# Mutations in a minibinder against an Anaerococcus glyoxalase family protein

The target is the glyoxalase/bleomycin resistance protein/dioxygenase from Anaerococcus.

Target sequence: MAVGLAFTDGKCLEALHYYCNVFGLKEPEKVIRYSDFEEFNHPKEIKDRIYNSYLDIYDNRIYLYDVTNDKLINKGNNVRIVIETTSDNLYRAYMNFRKDSTVTMEPQKVNKRIFTTLIDKYDISWQFIAEITE

Starting binder: QLSNEEKMEKIFEYFFDFFDFFAKNKDDKEAKELYEAFYKDFNKIFDEFFDKMKKVDKNDKDFDELYDEFFDKMLDKAEEYNKIIDELRKLQQ

A model of the two together, with the target as the first chain:
């Protein structure tokens, strides 16, 4: 299963750059724009928006795209991207996300697991889970 | 001398203790002010690190030195907050 993140105001390209910095990823070489489809008759500002892109975040493929009508986005709090990863990845993601996000649960150790949750500057909700290994 | 991975693990052992303290004392004014100070101090260290990393060409030696400096600053600051929190715990008896 894969997740698709929708962005308003043409912010997808900015978000791609941001998440590459957060997760230490190489920038994608190619993205698909609305202008890559000749049959779409969108205004110029929509044509340059991202129709489809993706990042592989800790072995999870996450798709990112711009919407063409911002009014069609309903932001809620009942969906969360859960990433199970190593403690090192969790610490790095938390540290890189922290200043631009609302941390809803600071990193907590429960039994042999670490949990943290946050809402980033694009209103995307994340949870990171890691096993503590010796 | 600790590796950077070992430093990060030690920093987060301090953080687990700090976050437990802040959660248990969420209604205490001094603990709230300390949490805000903690947030600002660590974000500043992180911002300085990223700003320096943007300016460095991919010279392995320069990257290693910046990472060393970053983790040392983080660990030193975590030790500073550990002392402050220990003193606050004594006063809450």
């Amino acid at each position: 299963m894969a997740v698709g993140l929708a962005f308003t105001d043409g912010k997808c390209l900015e978000a791609l750059h941001y998440y590459c910095n957060v997760f230490g990823l190489k920038e994608p070489e190619k993205v698909i724009r609305y202008s890559d489809f000749e049959e779409f008759n969108h205004p110029k500002e929509i044509k340059d928006r991202i129709y489809n892109s993706y990042l592989d975040i800790y072995d999870n493929r996450i798709y990112l795209y711009d919407v063409t009508n911002d009014k069609l986005i309903n932001k809620g709090n009942n969906v969360r991207i859960v990433i199970e990863t190593t403690s090192d990845n969790l610490y790095r993601a938390y540290m890189n996300f922290r200043k631009d996000s609302t941390v809803t649960m600071e990193p907590q150790k429960v039994n042999k697991r670490i949990f943290t949750t946050l809402i980033d500057k694009y209103d995307i909700s994340w949870q990171f889970i890691a096993e503590i290994t010796e | 001398q600790l590796s950077n991975e070992e430093k990060m693990e030690k920093i987060f052992e301090y953080f687990f203790d700090f976050f437990d303290f802040f959660a248990k004392n969420k209604d205490d004014k001094e603990a709230k002010e300390l949490y805000e100070a903690f947030y600002k101090d660590f974000n500043k260290i992180f911002d300085e690190f990223f700003d320096k990393m943007k300016k460095v060409d991919k010279n392995d030696k320069d990257f290693d030195e910046l990472y060393d400096e970053f983790f040392d600053k983080m660990l030193d600051k975590a030790e500073e907050y550990n002392k402050i929190i220990d003193e606050l715990r004594k006063l809450q008896q």

All structures and binding changes here are computed predictions, not measurements.

## F46L, D47R and F50Y

Should the binder carry F46L, D47R and F50Y, its predicted affinity falls far below that of the starting design, our first reference. On binder helix 2, Phe46 originally lies against target Met95 and Asn96, Phe50 meets Asn96, and Asp47 forms a salt bridge with target Lys99.

The candidate cannot be placed reliably on the target. Arginine would bring a positive charge toward Lys99, a plausible penalty, but its effect cannot be separated from the two ring changes.

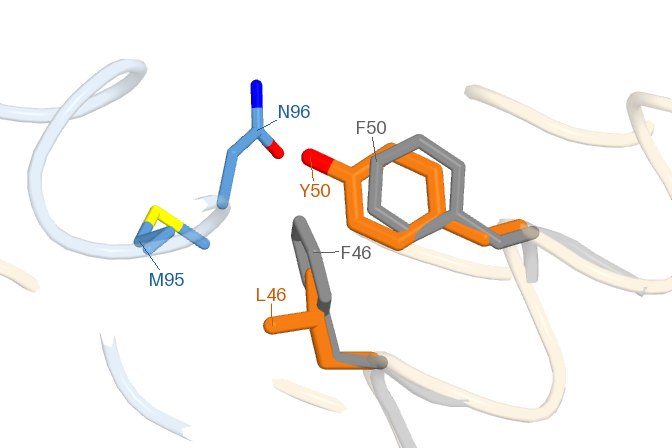
F50Y and F46L overlaid on the earlier pose near target Met95 and Asn96, with old side chains gray, new ones orange and target residues blue. These views use one predicted model apiece and draw its polar contacts as dashes; the discussion ignores those that don't recur across predictions.

## E9R

Here E9R is examined, and it enhances predicted binding. Glu9, on binder helix 1, has no steady partner, whereas Arg9 forms a salt bridge with target Asp88. Reversing the charge apparently lets the binder use this acidic spot on the target helix.

Elsewhere, binder Glu5 pairs with target Arg92 and binder Phe71 reaches target Met95, while binder Asp47 loses its packing against target Lys99 but keeps the salt bridge. This candidate becomes the reference.

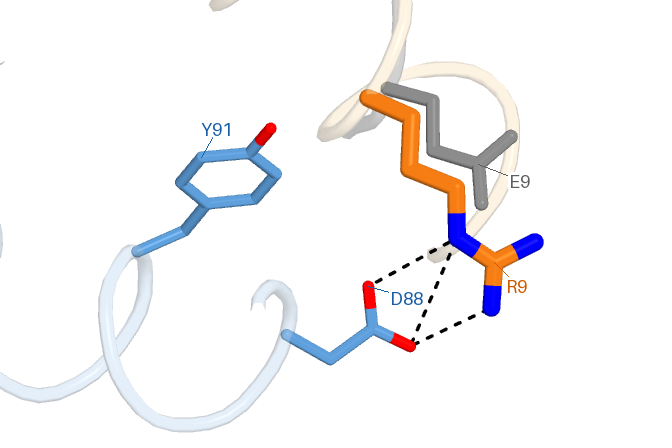
E9R with target Asp88 and Tyr91.

## F19M, N43W and D47E

Modelled binding with F19M, N43W and D47E worsens sharply. In the reference, binder Phe19 rests on the target loop at Glu106 and Pro107, binder Asn43 hydrogen-bonds to target Arg98, and binder Asp47 pairs with target Lys99.

No dependable complex emerges. Glutamate preserves the charge, so losing the flat ring at 19 or crowding a polar site with tryptophan seems the likelier cause, though neither is isolated.

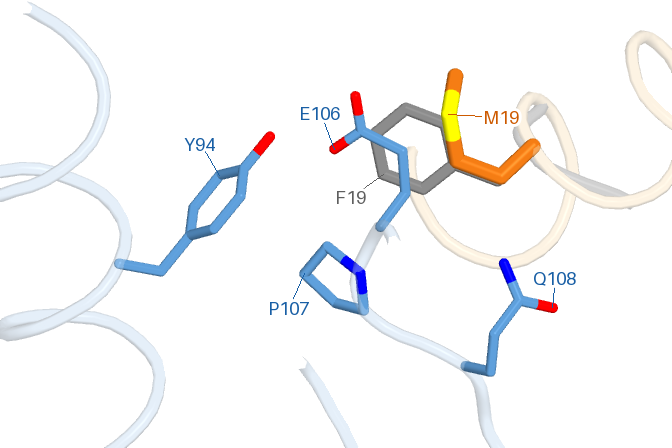
F19M superimposed on the earlier pose, beside target Tyr94, Glu106, Pro107 and Gln108.

## E13L, F16W and F19L

For the candidate with E13L, F16W and F19L, expected affinity falls steeply relative to the reference. Binder Glu13 normally forms a salt bridge with target Lys109, and binder Phe16 nestles among target Tyr91, Pro107, Gln108, Lys109 and Ile114.

Leucine cannot keep that salt bridge, tryptophan may be too large at 16, and position 19 again loses its ring. The pose is too uncertain to say which matters most.

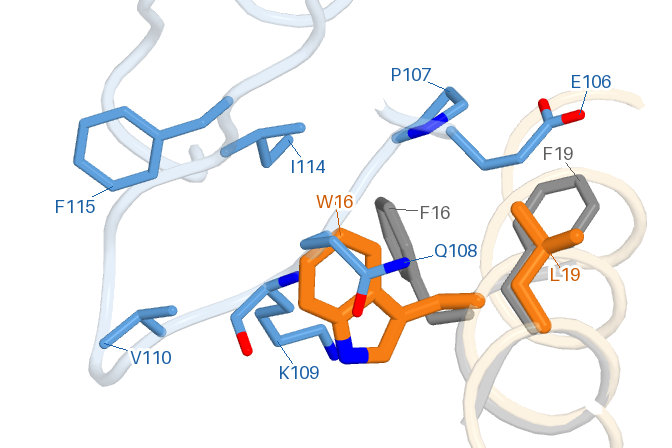
F16W and F19L overlaid on the earlier pose, with target residues including Pro107, Lys109 and Ile114.

## F16L

The prediction for F16L alone is a setback. Binder Leu16 still touches target Pro107 and Ile114 but no longer reaches Tyr91, Gln108 or Lys109.

Its neighbours on helix 1 rearrange. Phe12 trades target Tyr94 and Met95 for Leu90 and Ile114, Met8 leaves target Met95, and Phe19 gains a backbone hydrogen bond with target Gln108. Being hydrophobic seems insufficient at 16, where the broad phenyl ring probably also holds the helix in place. The reference keeps Phe16.

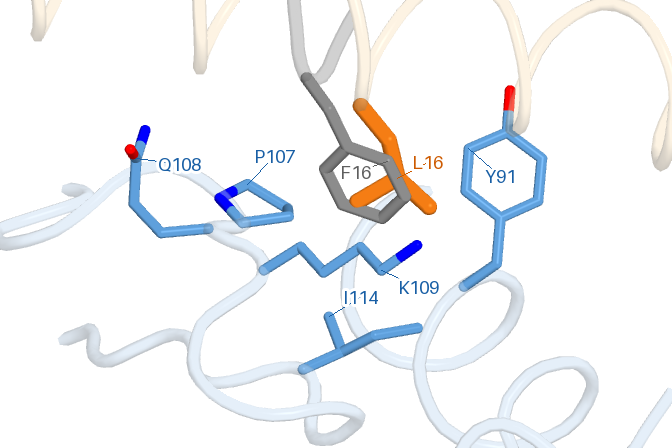
F16L among target Tyr91, Pro107, Gln108, Lys109 and Ile114.

## E5D, F16A and F70I

Should the binder carry E5D, F16A and F70I, its computed affinity drops a long way. Binder Asp5 retains the salt bridge to target Arg92 but sits close to the like charge of target Asp88. Ala16 touches only target Lys109, and Ile70, on helix 3, loses the contact Phe70 makes with target Met95.

Binder Phe49 picks up Met95, but Met8 leaves it, and binder Glu13 and Phe19 part from target Lys109 and Pro107, respectively. Emptying the Phe16 site probably contributes, although all three mutations have liabilities.

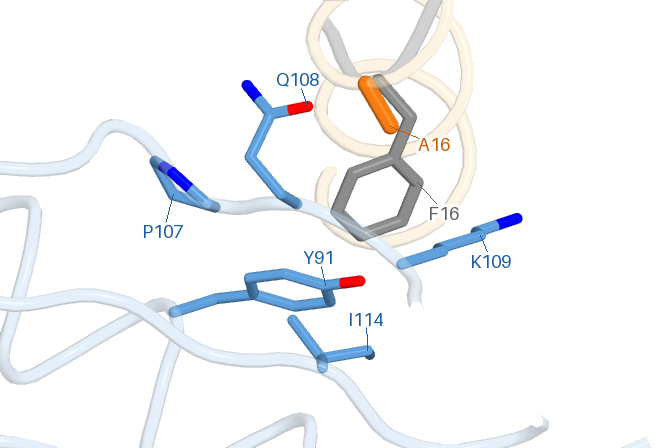
F16A with target Tyr91, Pro107, Lys109 and Ile114.

## K10L, F50Q and K58R

Here K10L, F50Q and K58R are examined together, and predicted binding is enhanced. Binder positions 10, on helix 1, and 58, in a loop, have no lasting target contact before or after. Binder Phe50 only grazes target Met95 and Asn96, and Gln50 only grazes target Lys99.

The contacts do not explain the gain, and no single mutation can be credited. All three join E9R in the new reference.

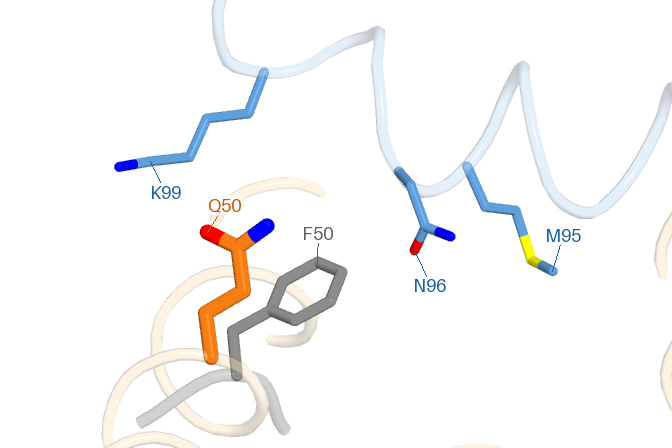
F50Q near target Met95, Asn96 and Lys99.

## F16L on the updated reference

Predicted binding with F16L worsens greatly in this background. As before, binder Leu16 keeps only target Pro107 and Ile114, binder Met8 loses target Met95, and binder Phe12 loses target Tyr94 and Met95.

Phe12 now meets target Leu90 and Pro107, and binder Arg9 leans on target Asp88, without making up the difference. The repeated pattern suggests that Phe16 helps keep its neighbours seated on the target helix.

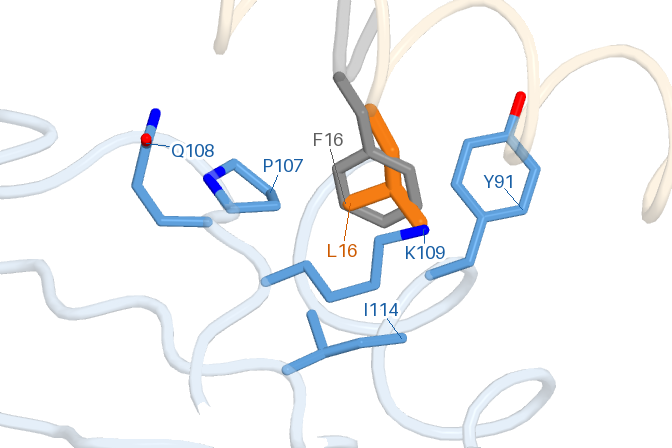
F16L beside target Tyr91, Pro107, Lys109 and Ile114.

## M8R

For the M8R candidate, modelled affinity falls far below the reference. Binder Met8 lies along the target helix, against Asp88, Tyr91, Arg92 and Met95, and with arginine there the binder finds no convincing placement.

The site probably needs a flexible nonpolar chain. A charge would be costly to bury and could be repelled by target Arg92, even though arginine suits neighbouring binder position 9.

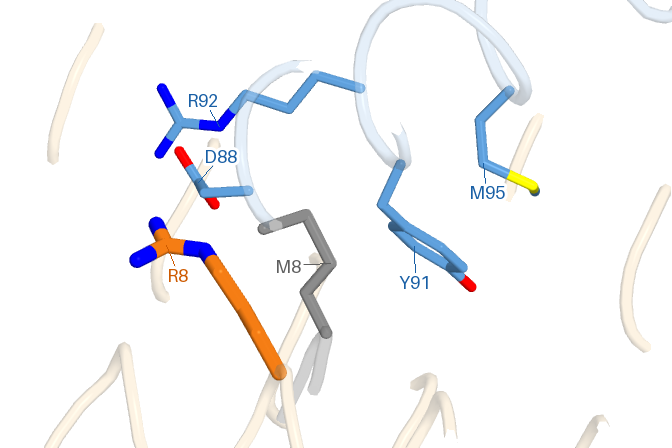
M8R with target Asp88, Tyr91, Arg92 and Met95.

## F19Y, F46W and I84L

Taken together, F19Y, F46W and I84L are a predicted setback. Binder Tyr19 stays on target Glu106 and Pro107 and adds a hydrogen bond to target Tyr94. Binder Phe46, which in this reference lies against target Arg98, gives way to a tryptophan touching target Met95, Asn96 and Lys99, while binder Phe42 takes up Arg98.

Position 84, on binder helix 3, has no steady target contact either way. The added contacts do not account for the decline, and the mutations are not kept.

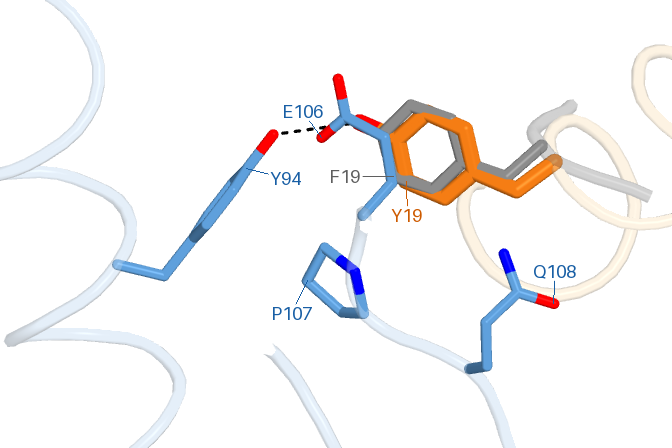
F19Y with target Tyr94, Glu106, Pro107 and Gln108.

## F19Y, F46W and M53R

Should the binder carry F19Y, F46W and M53R, its expected affinity falls heavily. Binder Tyr19 keeps its loop packing and hydrogen-bonds to target Tyr94 and Glu106. Trp46 touches only target Asn96, and binder Phe12 gains target Pro107.

Neither methionine nor arginine at binder position 53 engages the target steadily. The new hydrogen bonds may not repay the cost of stripping water from the tyrosine hydroxyl, but the cause is unresolved.

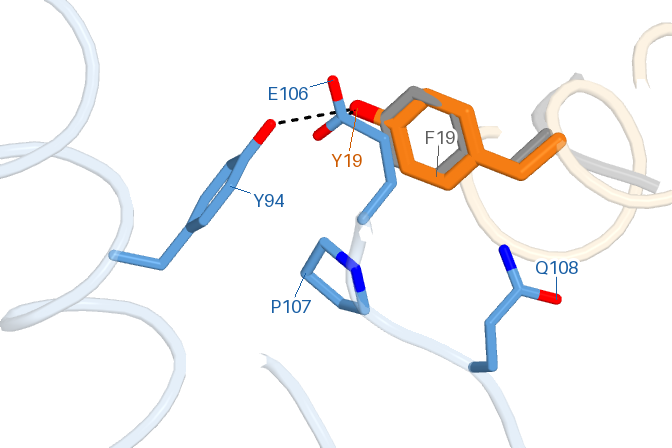
F19Y near target Tyr94, Glu106 and Pro107.

## F46Y

Here F46Y is examined, and computed binding is enhanced by it. Binder Phe46 rests against target Arg98, whereas Tyr46 lies against target Asn96 and hydrogen-bonds to it.

Tyrosine keeps the phenyl ring and adds a hydroxyl, which plausibly suits a polar partner such as asparagine. As the only mutation, it earns the credit and is carried into the reference.

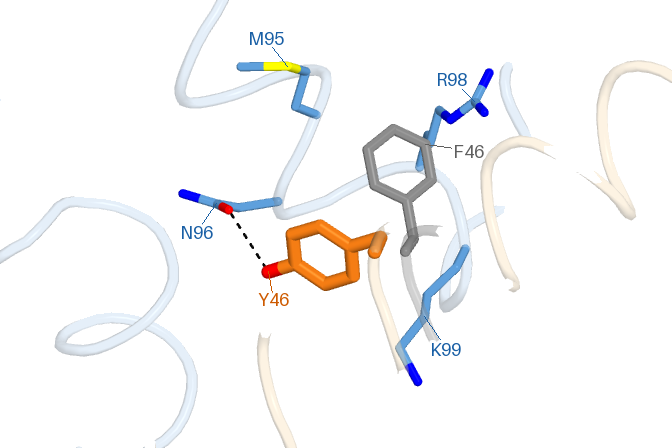
F46Y with target Met95, Asn96, Arg98 and Lys99.

## F12A, F16E and F19Y

Predicted binding with F12A, F16E and F19Y worsens severely. In the reference, binder Phe12 covers target Tyr91, Tyr94 and Met95, next to the site occupied by binder Phe16.

The candidate has no trustworthy pose. Alanine removes one ring, glutamate replaces another with a charge, and tyrosine adds a hydroxyl by the target loop, so the hydrophobic centre of the interface is probably dismantled.

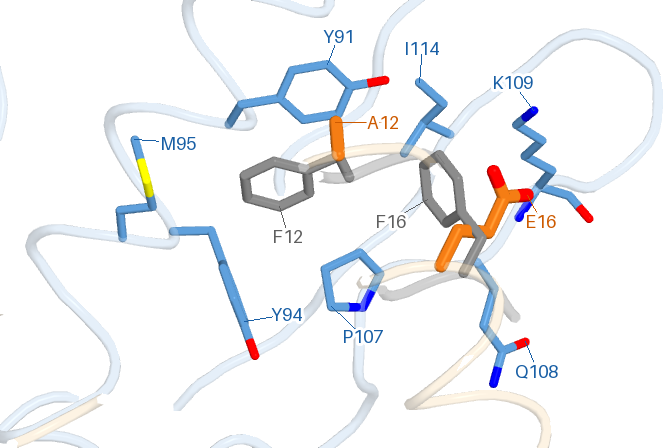
F12A and F16E overlaid on the earlier pose, with target residues including Tyr91, Tyr94, Met95 and Ile114.

## F16Q

For the F16Q candidate, predicted affinity falls sharply against the reference, and the bound arrangement becomes uncertain. Glutamine is reasonably long, but its polar amide is presumably a poor substitute for binder Phe16 against target Tyr91, Pro107 and Ile114. Together with the leucine results, this argues that the site needs both nonpolar character and the right shape.

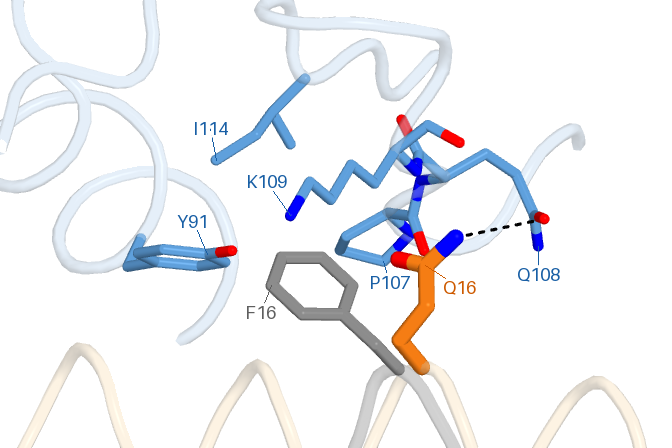
F16Q among target Tyr91, Pro107, Gln108, Lys109 and Ile114.

## F19Y

On its own, F19Y is a large setback for modelled binding. Binder Tyr19 touches and hydrogen-bonds to target Glu106 but leaves Pro107, which binder Phe12 now contacts.

On binder helix 2, Tyr35 loses its hydrogen bond to target Glu106, and Tyr39 leaves target Arg98. Binder Tyr46 gains packing against target Met95 and Arg98 but loses its hydrogen bond to Asn96. In this background, the extra hydroxyl seems to disturb more than it adds, and Phe19 stays.

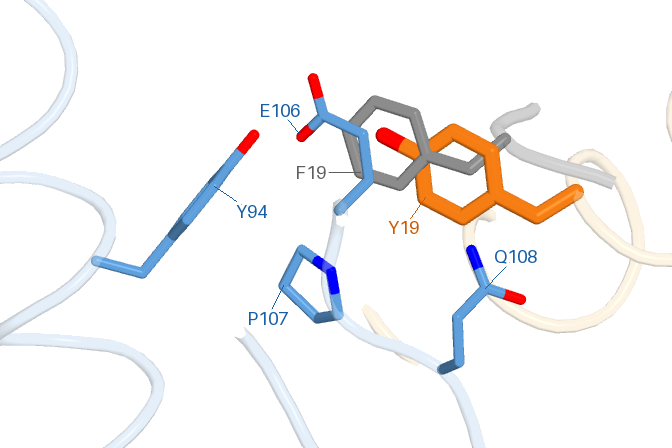
F19Y beside target Tyr94, Glu106, Pro107 and Gln108.

## F16L, F42I and Y46F

Should the binder carry F16L, F42I and Y46F, its predicted affinity drops steeply. Binder Leu16 again holds only target Pro107 and Ile114. Binder Phe12 shifts from target Tyr94 and Met95 to Leu90 and Ile114, binder Met8 loses Met95, and binder Phe15 meets target Tyr91.

Binder position 42 merely swaps a glancing contact with target Arg98 for one with Met95. Phe46, lacking the hydroxyl, gives up the hydrogen bond and just brushes target Met95 and Asn96. The single mutations suggest that both F16L and Y46F contribute, and the reference stands.

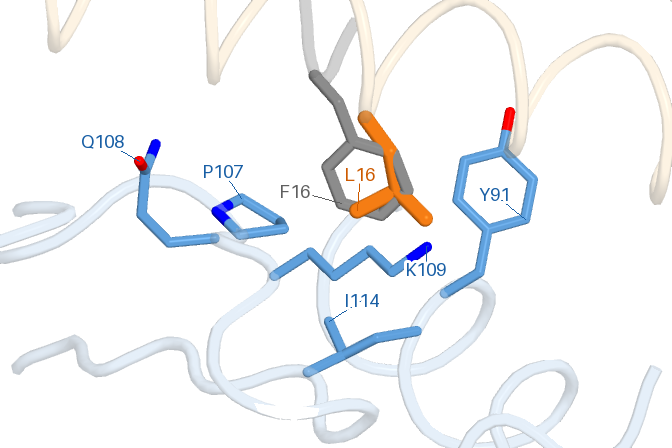
F16L with target Tyr91, Pro107, Lys109 and Ile114.

## The resulting design and what the target favors

The best design carries E9R, K10L, F46Y, F50Q and K58R. It is predicted to bind far better than the start, with a confidently modelled interface.

Final binder: QLSNEEKMRLIFEYFFDFFDFFAKNKDDKEAKELYEAFYKDFNKIYDEFQDKMKKVDRNDKDFDELYDEFFDKMLDKAEEYNKIIDELRKLQQ

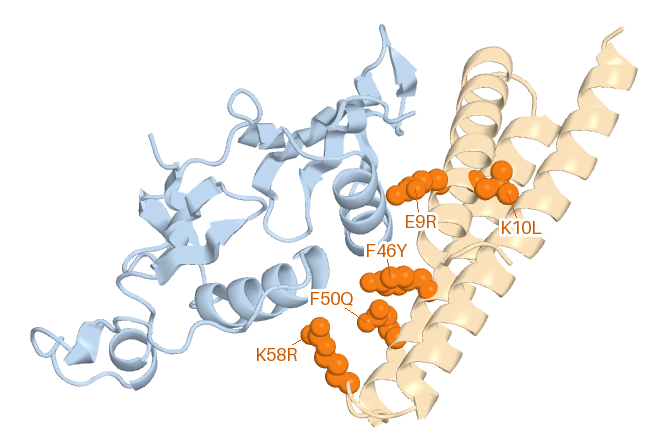
The final complex, with the target pale blue, the binder pale orange and side chains that differ from the start as orange spheres.

The predictions favor a nonpolar stripe on binder helix 1. Met8 and Phe12 cover the target helix around Tyr91 and Met95, Phe16 sits among target Tyr91, Pro107 and Ile114, and Phe19 lies on target Glu106 and Pro107. Single mutations support Met8, Phe16 and Phe19, while the case for Phe12 rests on its contacts and a combined candidate.

Around this stripe they favor complementary charges, with binder Glu5, Arg9, Glu13 and Asp47 facing target Arg92, Asp88, Lys109 and Lys99, respectively. Binder Tyr46 hydrogen-bonds to target Asn96, binder Tyr35 and Tyr39 do so to target Glu106, and binder Phe71 adds cover for target Met95. Of these, only Arg9 and Tyr46 are isolated as predicted gains.

The predictions argue against arginine at binder position 8, smaller or polar side chains at 16, and tyrosine at 19. Candidates with tryptophan at 16, 43 or 46 also fare worse, though always alongside other mutations. New polar interactions look most useful at the rim, where they leave the hydrophobic centre intact.